# Designing an antibody against a YgiT-type zinc finger protein

The target is a bacterial protein containing a YgiT-type zinc finger domain, and the sequence shown may be just one domain of it. The binder is an antibody Fv.

Target sequence: MKHCSIHGCPGEYFKQVINHLVTMSGKPVIIENVPAEVCQVCGDTLLDIETAEAIEGLLANPGQPVHTVPAYAMPEKAMAA

Starting design: VH: EVQLVESGGGLVQPGGSLRLSCAASGYTLSSKFFNWVRQAPGKGLEWVGRINTNNGNTQYSGKFKGRFTISADTSKNTAYLQMNSLRAEDTAVYYCARPKFSSDSYTIVWGQGTLVTVSS VL: DIQMTQSPSSLSASVGDRVTITCRSSQSIDDDDTSSLLEWYQQKPGKAPKLLIYKTSSLASGVPSRFSGSGSGTDFTLTISSLQPEDFATYYCFQLSGNSNTFGQGTKVEIK

Co-folded model of the target and the binder:
């Protein structure tokens, strides 16, 4: 088990699957079921090299999304000049 | 100085819904977690779940998965607990809690709690 | 979920007594002979809980040295070496070694 690398954090990393958000062509994309190590005290999250490479491969050839999420824009008057 | 303030508690009917808020203020905490913990009158503490505000991921006690949803708005430094299909056994004081640490110290910051009463 | 069972459920003791509270987990919460992510909390009536011990044996900020923690595997202990009047409270163990976290049911300490 790895001790957390964040200065002063007494936590340890545990294996979890997470939703990982990335930007692809200027738009947010969510990748689900990403293996990660997460500190149980501070929430710091590590991805290993194999996972990072798998994400890159997926983003290069994503195929059909498994589902979609709604997106909303701020109303025009809230975007003040 | 870090403070947590819960709000949104009150009286609701069985089957109703309620959203609690936990607003954090003061010095920025290093931990990305907001925890929700509840305590029924005269009973022990019960961990409900938490959210990692770094990535939005949540974890729940097996007892609450499906009826309760935790979310956060990082622009407001606030976490939420959405409670649906409420039952009398959900009557409790609801606390939020976050770890606070530095190089040689560690503690947990708690809010003062907000009371939810589910009664007909 | 990992169940945490505390013993005793309640006790009465005099000022100056040594008090021991135990907590047993339904499965091991040690990973590699490192300190378990086990915590002890104190709660007084009408107040939010207060962290006493983290990582089994480390004192939290501002906690008096009369509090100590020990244990490994499935068996954990909170000790108050010399009970003080302000230690009247309910004590909880809490595990965070996994995908979900669990409190014990609590131990009420009454001072005679």
């Amino acid at each position: 088990m790895k001790h957390c690398s964040i200065h002063g954090c007494p936590g340890e990393y545990f294996k979890q699957v997470i939703n990982h958000l990335v930007t692809m062509s200027g738009k947010p994309v969510i990748i689900e079921n990403v293996p990660a190590e997460v500190c149980q005290v501070c929430g710091d999250t590590l991805l290993d090299i194999e996972t990072a490479e798998a994400i890159e491969g997926l983003l290069a050839n994503p195929g059909q999304p498994v589902h979609t999420v709604p997106a909303y824009a701020m109303p025009e008057k809230a975007m003040a000049a | 100085e870090v403070q947590l303030v819960e709000s949104g508690g009150g009286l609701v009917q069985p089957g109703g819904s309620l959203r609690l808020s936990c607003a954090a203020s003061g010095y920025t905490l290093s931990s990305k977690f907001f925890n929700w913990v509840r305590q029924a009158p005269g009973k022990g503490l019960e961990w409900v779940g938490r959210i990692n505000t770094n990535n939005g991921n949540t974890q729940y006690s097996g007892k609450f998965k499906g009826r309760f949803t935790i979310s956060a708005d990082t622009s407001k430094n606030t976490a939420y607990l959405q409670m649906n299909s409420l039952r009398a056994e959900d009557t409790a004081v609801y606390y939020c809690a976050r770890p606070k640490f530095s190089s040689d110290s560690y503690t947990i910051v708690w809010g003062q709690g907000t009371l939810v009463t589910v009664s007909s | 979920d990992i169940q945490m069972t505390q013993s005793p459920s309640s006790l009465s003791a005099s000022v100056g007594d040594r008090v021991t509270i135990t907590c047993r987990s339904s499965q091991s919460i040690d990973d590699d002979d490192t300190s378990s992510l086990l915590e002890w909390y104190q709660q007084k009536p009408g107040k939010a809980p207060k962290l006493l011990i983290y990582k089994t044996s480390s004192l939290a900020s501002g906690v008096p040295s009369r509090f100590s923690g020990s244990g490994s595997g499935t068996d954990f202990t909170l000790t108050i070496s010399s009970l003080q009047p302000e230690d009247f409270a309910t004590y909880y163990c809490f595990q965070l070694s996994g995908n979900s976290n669990t409190f014990g049911q609590g131990t009420k300490v009454e001072i005679k």

The site combines two target loops, around Gly8 to Glu12 and Gln40 to Cys42, with neighboring strand residues such as Phe14, Gln16, Ile18 and Gly43. Binder residues are marked VH or VL and numbered sequentially along each chain, not by an antibody numbering scheme. Every structure and outcome here is computed, and none is measured.

## Trial 1

Problem: VH Phe101, in CDR-H3, lies against target Ile6, Gly8, Cys9, Pro10, Val41 and Cys42, while VL Gly98 grazes Phe14 and Gln40. What follows from VH Phe101 to Val with VL Gly98 to Ser?

Solution: The variant ranks lower than the starting design, which remains the running best. VH Val101 reaches only target Gly8 and Cys9, and VH Asn57 stops packing on Asn19. New hydrogen bonds, from the VL Ser98 backbone to target Gln40 and from VL Asn99 to Gln16, probably cannot repay the loss of the ring's broad coverage.

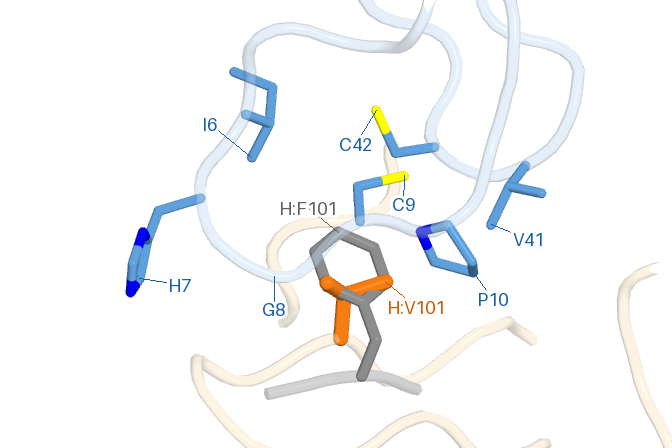
VH Phe101 to Val near target Gly8, Cys9 and Val41, with the old side chain gray, the new one orange and target residues blue. Dashes in these pictures mark polar contacts in a single prediction; the discussion ignores those that don't recur across predictions.

## Trial 2

Problem: VL Lys55 rests on target Pro10, hydrogen-bonds to its backbone and forms a salt bridge with Glu12. VL Leu96 brushes target Gln40. How do VL Lys55 to Arg and VL Leu96 to Ile fare?

Solution: The pair ranks about level with the running best and is not kept. VL Arg55 preserves the lysine's contacts and adds packing on target Glu12, while VL Ile96 settles against Gln40. Either positive side chain seems to suit the acidic partner.

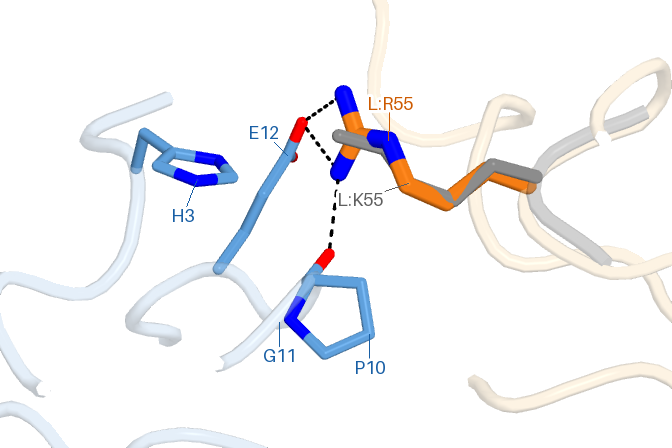
VL Lys55 to Arg beside target Pro10 and Glu12.

## Trial 3

Problem: VH Ser30 skims target Cys42, VH Tyr106 covers Pro10 and Val41, VL Leu37 meets Phe14 and Gln40, and VL Asp31 has no steady partner. What comes of VH Ser30 to Tyr, VH Tyr106 to Arg, VL Asp31 to Asn and VL Leu37 to Tyr?

Solution: By the model, this design is far less likely to bind, and its placement is uncertain. A charge against nonpolar target residues may be costly, as may two added rings.

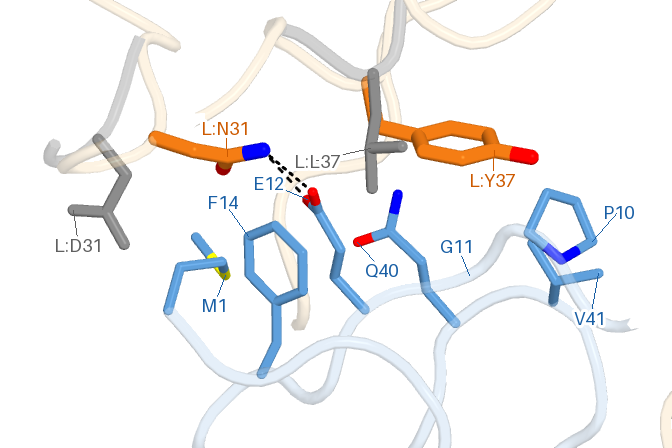
VL Leu37 to Tyr and VL Asp31 to Asn, with target Met1, Phe14 and Gln40.

## Trial 4

Problem: VH Asn52, in CDR-H2, hydrogen-bonds to the backbone of target Gly43. What does VH Asn52 to Ile do on its own?

Solution: It scores below the running best. Isoleucine packs on target Gly43 but cannot supply the bond. VH Phe101 also loses target Pro10 and Val41, and VH Asn57 its packing on Asn19. The exposed backbone here appears to prefer a polar partner.

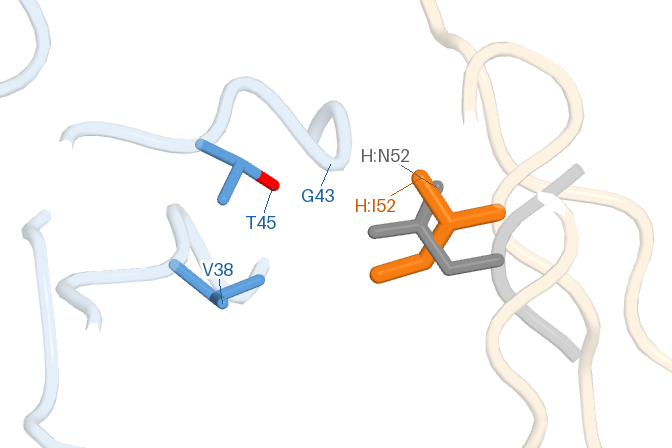
VH Asn52 to Ile near target Val38, Gly43 and Thr45.

## Trial 5

Problem: VH Ser31 bonds to the target Val41 backbone and touches Cys42, and VH Asn52 bonds to Gly43. VH Ser30 and VH Ser102 lightly touch target Cys42 and Gly8, respectively. What is the effect of VH Ser30 to Asp, Ser31 to Gly, Asn52 to Gln and Ser102 to Pro?

Solution: The calculation strongly disfavors the set and yields no reliable complex. Glycine removes a hydroxyl and glutamine pushes the amide farther out, so two bonds to the target backbone may be disturbed at once.

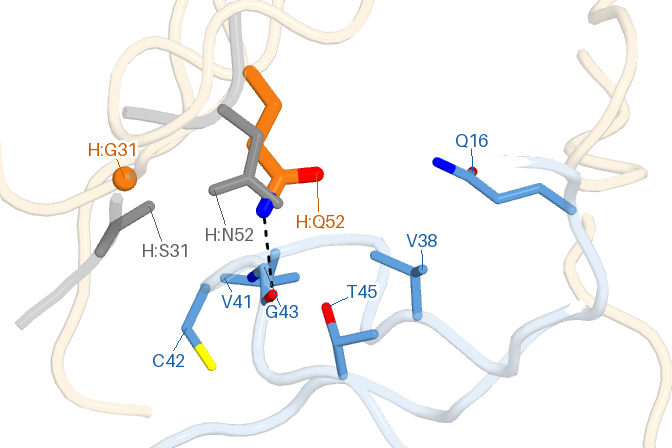
VH Asn52 to Gln and VH Ser31 to Gly, with target Val41, Cys42 and Gly43.

## Trial 6

Problem: VL Asp32 bonds to the target Met1 backbone, and framework residue VL Tyr54 sits on Pro10. VH Ser103 grazes target His7 and Gly8, and VL Asp31 holds no steady contact. What happens with VH Ser103 to Gly, VL Asp31 to Thr, VL Asp32 to Glu and VL Tyr54 to Arg?

Solution: The design ranks far lower, with no clear binding position. Aromatic rings stack well on proline, so losing the tyrosine is a plausible cause, though it is not tested alone.

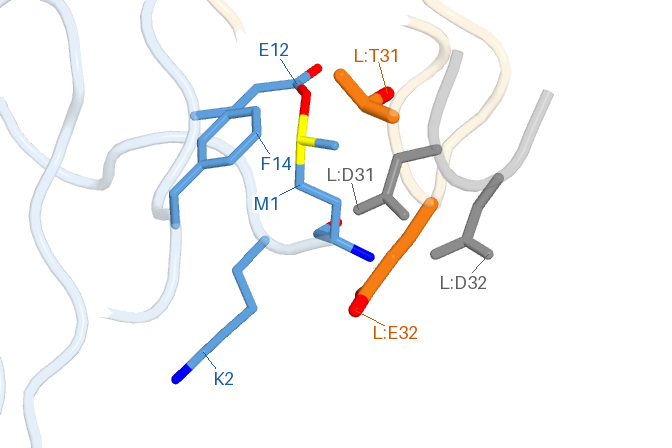
VL Asp32 to Glu and VL Asp31 to Thr, shown on the earlier design's pose near target Met1 and Lys2.

## Trial 7

Problem: VH Phe101 and VH Tyr106 both lean on target Pro10 and Val41. VL Asn99 brushes target Lys15 and Gln16, and VL Asn101 has no regular contact. How does the design respond to VH Phe101 to Val, VH Tyr106 to Phe, VL Asn99 to Ser and VL Asn101 to Ser?

Solution: It is predicted to bind much more weakly, and its contacts cannot be read with confidence. Valine probably leaves the target loops underpacked, as in trial 1, and the other substitutions may deepen the loss.

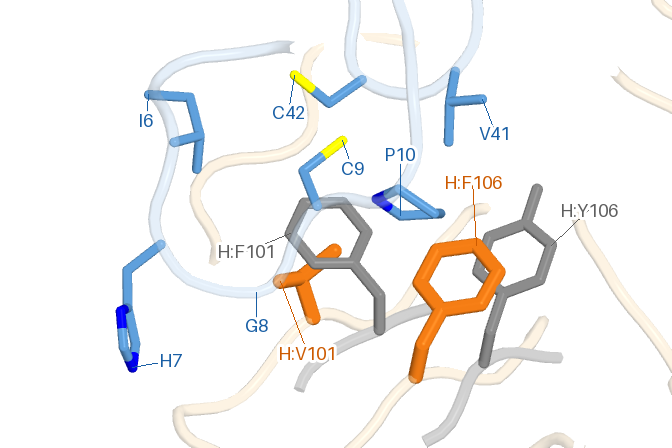
VH Phe101 to Val and VH Tyr106 to Phe, with target Cys9, Pro10 and Val41.

## Trial 8

Problem: VH Ser31, Phe101 and Tyr106 all contact target Val41, while VL Ser35 just reaches Glu12. Where do VH Ser31 to Lys, VH Phe101 to Tyr, VH Tyr106 to Ile and VL Ser35 to Gly leave the design?

Solution: It scores far below the running best and has no dependable pose. A ring at VH 101 is not enough in this combination, perhaps because the other two partners of target Val41 change too.

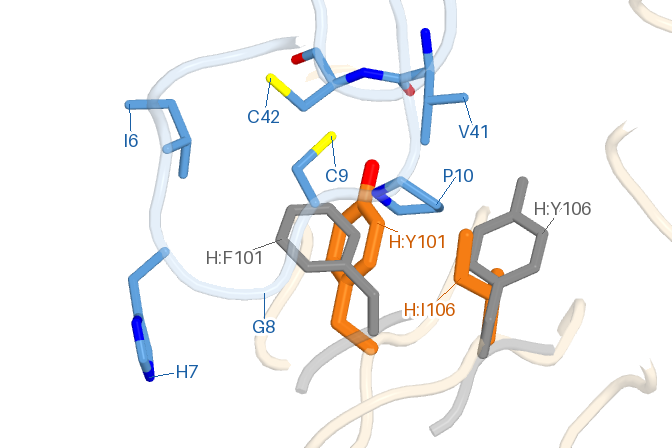
VH Phe101 to Tyr and VH Tyr106 to Ile, shown on the earlier design's pose by target Pro10, Val41 and Cys42.

## Trial 9

Problem: VH Asn57 packs on target Ile18 and Asn19 and bonds to the latter's backbone. VH Phe101 and VH Tyr106 cover target Pro10 and Val41, and VL Gly98 skims Phe14 and Gln40. What results from VH Asn57 to Ser, VH Phe101 to Val, VH Tyr106 to Leu and VL Gly98 to Ser?

Solution: Binding is far less likely, by the model, which cannot place the antibody reliably. Trial 1 shares two of these substitutions and falls less, suggesting that VH Asn57, VH Tyr106 or both provide real support.

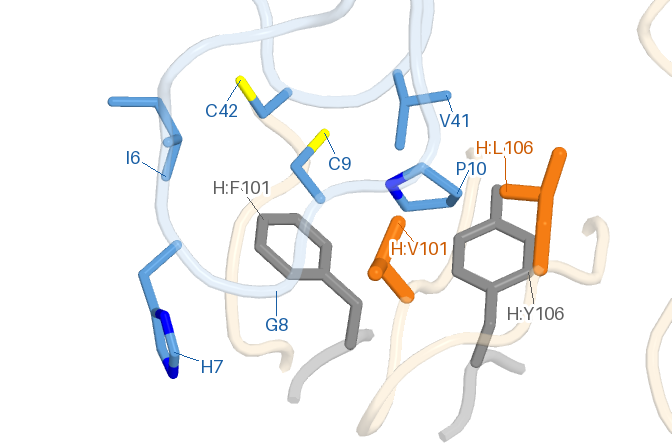
VH Phe101 to Val and VH Tyr106 to Leu, with target Gly8, Pro10 and Val41.

## Trial 10

Problem: VH Asn55 grazes target Ile18 and Thr45, and VH Asn57 holds Ile18 and Asn19. VH Tyr106 rests on target Pro10 and Val41, and VL Leu37 on Phe14 and Gln40. How do VH Asn55 to Leu, VH Asn57 to Tyr, VH Tyr106 to Asn and VL Leu37 to Ile perform?

Solution: The combination is heavily disfavored by the calculation, and the complex is poorly defined. Putting a ring where an amide meets the target backbone, and an amide where a ring covers nonpolar residues, may mismatch both spots.

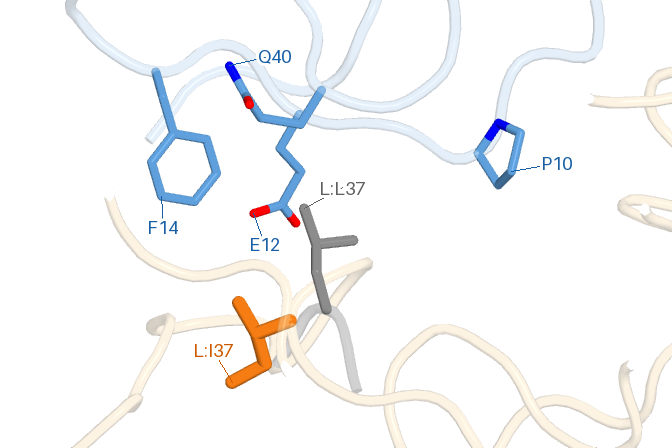
VL Leu37 to Ile, shown on the earlier design's pose near target Phe14 and Gln40.

## Trial 11

Problem: VH Pro99, in CDR-H3, touches target Val41. What does VH Pro99 to Glu change?

Solution: The variant ranks lower. Glutamate still packs on target Val41, but VH Ser31 and VH Phe101 lose their contacts with that residue. VH Lys32 gains packing on target Cys42 and Gly43, and VH Asn52 on Gly43. A negative charge may sit poorly here and shift the surrounding fit.

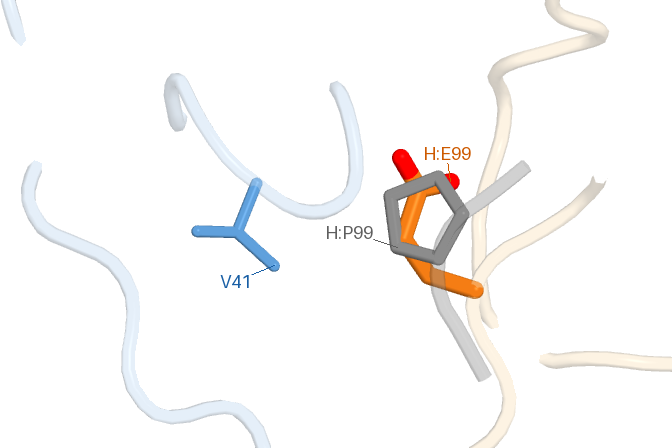
VH Pro99 to Glu beside target Val41.

## Trial 12

Problem: VH Asn52 uses its short amide to bond to the target Gly43 backbone. What is the result of VH Asn52 to Arg?

Solution: Predicted binding is weaker, and no trustworthy pose emerges. Arginine can donate hydrogen bonds but is probably too long. Together with the isoleucine result, this suggests that both size and polarity matter.

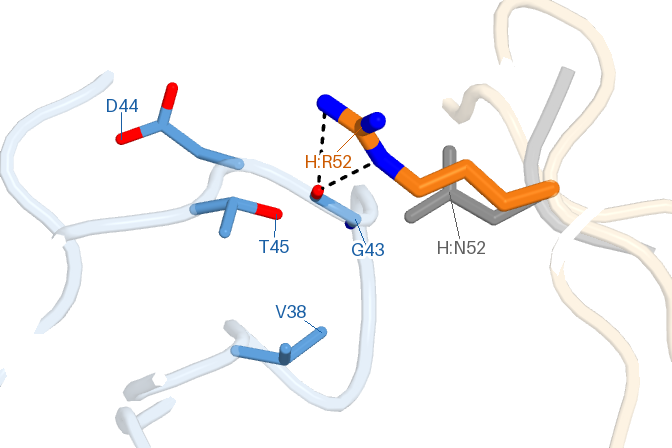
VH Asn52 to Arg near target Gly43, Asp44 and Thr45.

## Trial 13

Problem: VH Asn57 engages target Ile18 and Asn19, VH Ser102 brushes Gly8, VH Tyr106 covers Pro10 and Val41, and VL Ser97 touches Phe14. What follows from VH Asn57 to Phe, VH Ser102 to Gln, VH Tyr106 to Asn and VL Ser97 to Thr?

Solution: The design scores far below the running best, with its docking unresolved. Phenylalanine has no side-chain hydrogen bond to offer and asparagine has little nonpolar surface, so the mismatch suspected in trial 10 may recur.

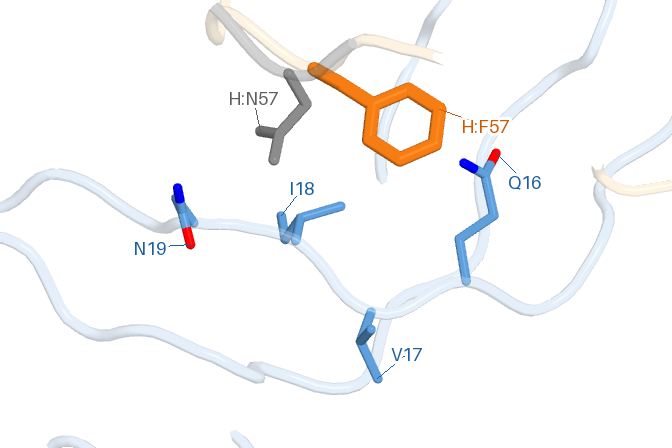
VH Asn57 to Phe, shown on the earlier design's pose beside target Ile18 and Asn19.

## Trial 14

Problem: VH Thr53, in CDR-H2, makes no steady contact with the target. What does VH Thr53 to Ser do?

Solution: It scores above the running best and takes its place. Serine has no steady target contact either, so the contacts do not explain the gain. Removing a methyl group might help the loop settle.

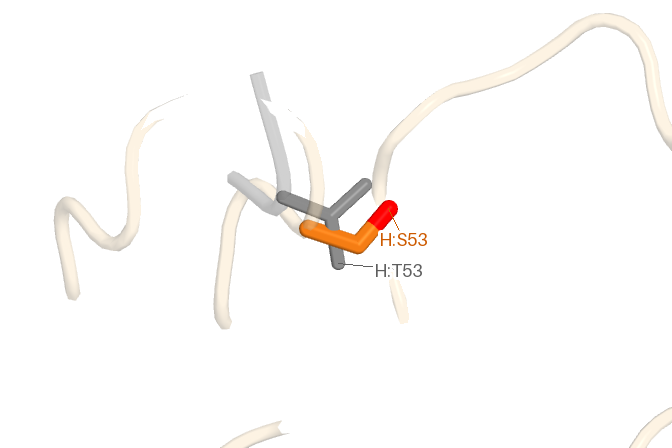
VH Thr53 to Ser, with no target residue close enough to draw.

## Trial 15

Problem: In the running best, VH Arg50 hydrogen-bonds to both the side chain and backbone of target Gln40, and VH Phe101 spans the two target loops. What comes of VH Arg50 to Asn with VH Phe101 to Asp?

Solution: The pair ranks far lower and gives no credible pose, so it is dropped. Asparagine may be too short to reach target Gln40, and aspartate puts a charge on a largely nonpolar patch.

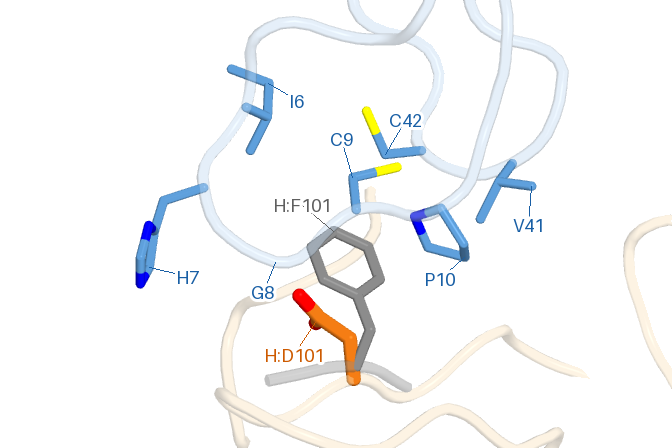
VH Phe101 to Asp, shown on the earlier design's pose by target Cys9, Pro10 and Val41.

## Trial 16

Problem: VH Arg50 bonds to target Gln40 and VH Pro99 touches Val41. Neither VH Ile108 nor, in the running best, VL Asp32 has a steady contact. How do VH Arg50 to Lys, VH Pro99 to Lys, VH Ile108 to Thr and VL Asp32 to Gly fare?

Solution: The calculation favors this design, and all four substitutions are carried forward. VH Lys50 keeps one bond to target Gln40, VH Gln59 adds another, and VH Lys99 packs on Val41. VH Ser31 slips off target Cys42, and VH Phe101 off Ile6 and Pro10. Proline is evidently replaceable at VH 99, perhaps better by a positive charge than a negative one, but no single substitution can take the credit.

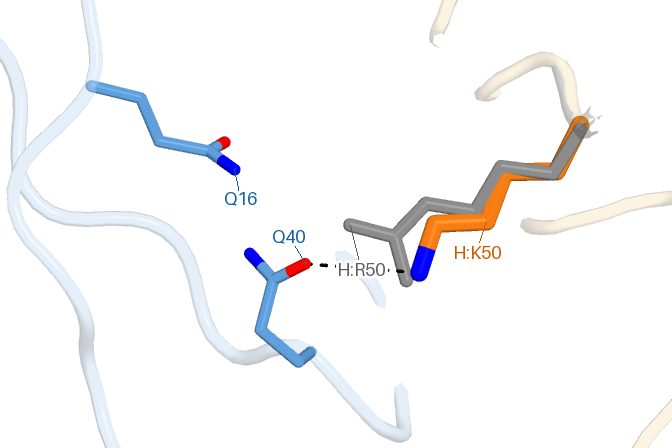
VH Arg50 to Lys near target Gln16 and Gln40.

## Trial 17

Problem: VH Leu29 has no steady target contact, and VL Ser97, in CDR-L3, lies against target Phe14. What is the effect of VH Leu29 to Phe with VL Ser97 to Pro?

Solution: By the model, the design is more likely to bind, and it becomes the running best. VH Phe29 has no steady contact, and VL Pro97 only grazes target Phe14 and Gln40. The neighboring VL Gly98 backbone now bonds to target Gln16 and Gln40, while VH Lys50 and VH Gln59 release Gln40 and VL Leu37 shifts from Phe14 to Gln40. Proline may hold the loop in a helpful shape, although the phenylalanine could also contribute.

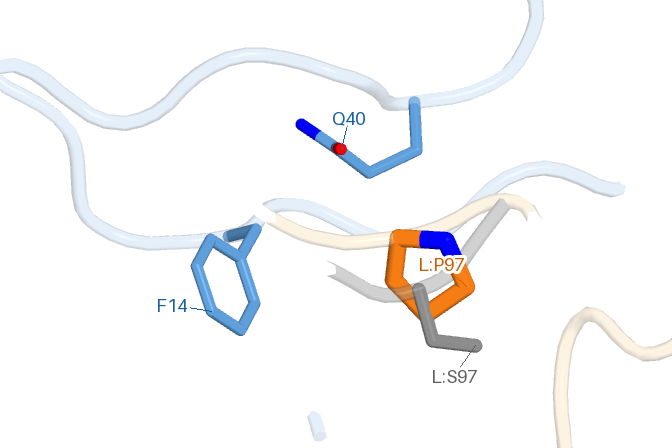
VL Ser97 to Pro beside target Phe14 and Gln40.

## The overall best design

The design from trial 17 ranks far higher than the start, and its predicted interface is moderately confident. It carries the substitutions of trials 14, 16 and 17.

Final design: VH: EVQLVESGGGLVQPGGSLRLSCAASGYTFSSKFFNWVRQAPGKGLEWVGKINSNNGNTQYSGKFKGRFTISADTSKNTAYLQMNSLRAEDTAVYYCARKKFSSDSYTTVWGQGTLVTVSS VL: DIQMTQSPSSLSASVGDRVTITCRSSQSIDDGDTSSLLEWYQQKPGKAPKLLIYKTSSLASGVPSRFSGSGSGTDFTLTISSLQPEDFATYYCFQLPGNSNTFGQGTKVEIK

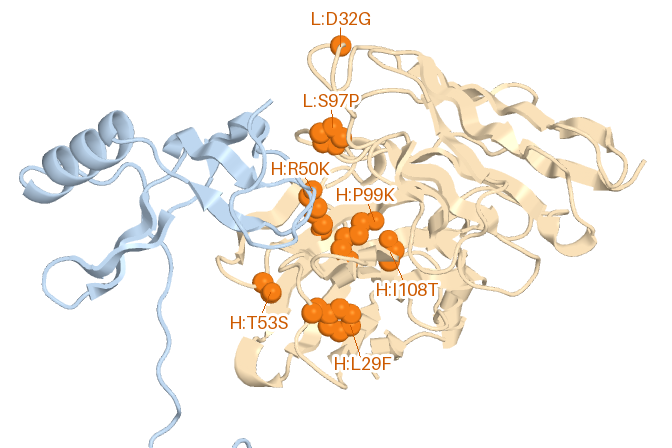
The whole final complex, with the target pale blue, the binder pale orange and side chains that differ from the start as orange spheres.

## What this target wants from a binder

The predictions favor aromatic cover for the two target loops: VH Phe33 along Gln40 to Gly43, VH Phe101 on Gly8, Cys9, Val41 and Cys42, VH Tyr106 on Pro10 and Val41, and VL Tyr54 on Pro10. VL Leu37 and VL Leu96 add packing on target Gln40 and Val41.

Around this core, they favor short polar side chains facing the target backbone: VH Ser31 at Val41, VH Asn52 at Gly43 and VH Asn57 at Asn19. The VH Lys32 backbone pairs with target Cys42, and the VL Gly98 backbone, following a proline, bonds to Gln16 and Gln40. Either lysine or arginine at VL 55 serves target Glu12. Positions without steady contact can matter too, as VH Ser53 shows.

The clearest things to avoid, by the calculation, are a nonpolar or long side chain at VH 52 and glutamate at VH 99. Every variant that replaces VH Phe101, Tyr106 or Asn57 also ranks lower, always alongside other substitutions, so the predictions favor keeping all three without showing what each is worth alone.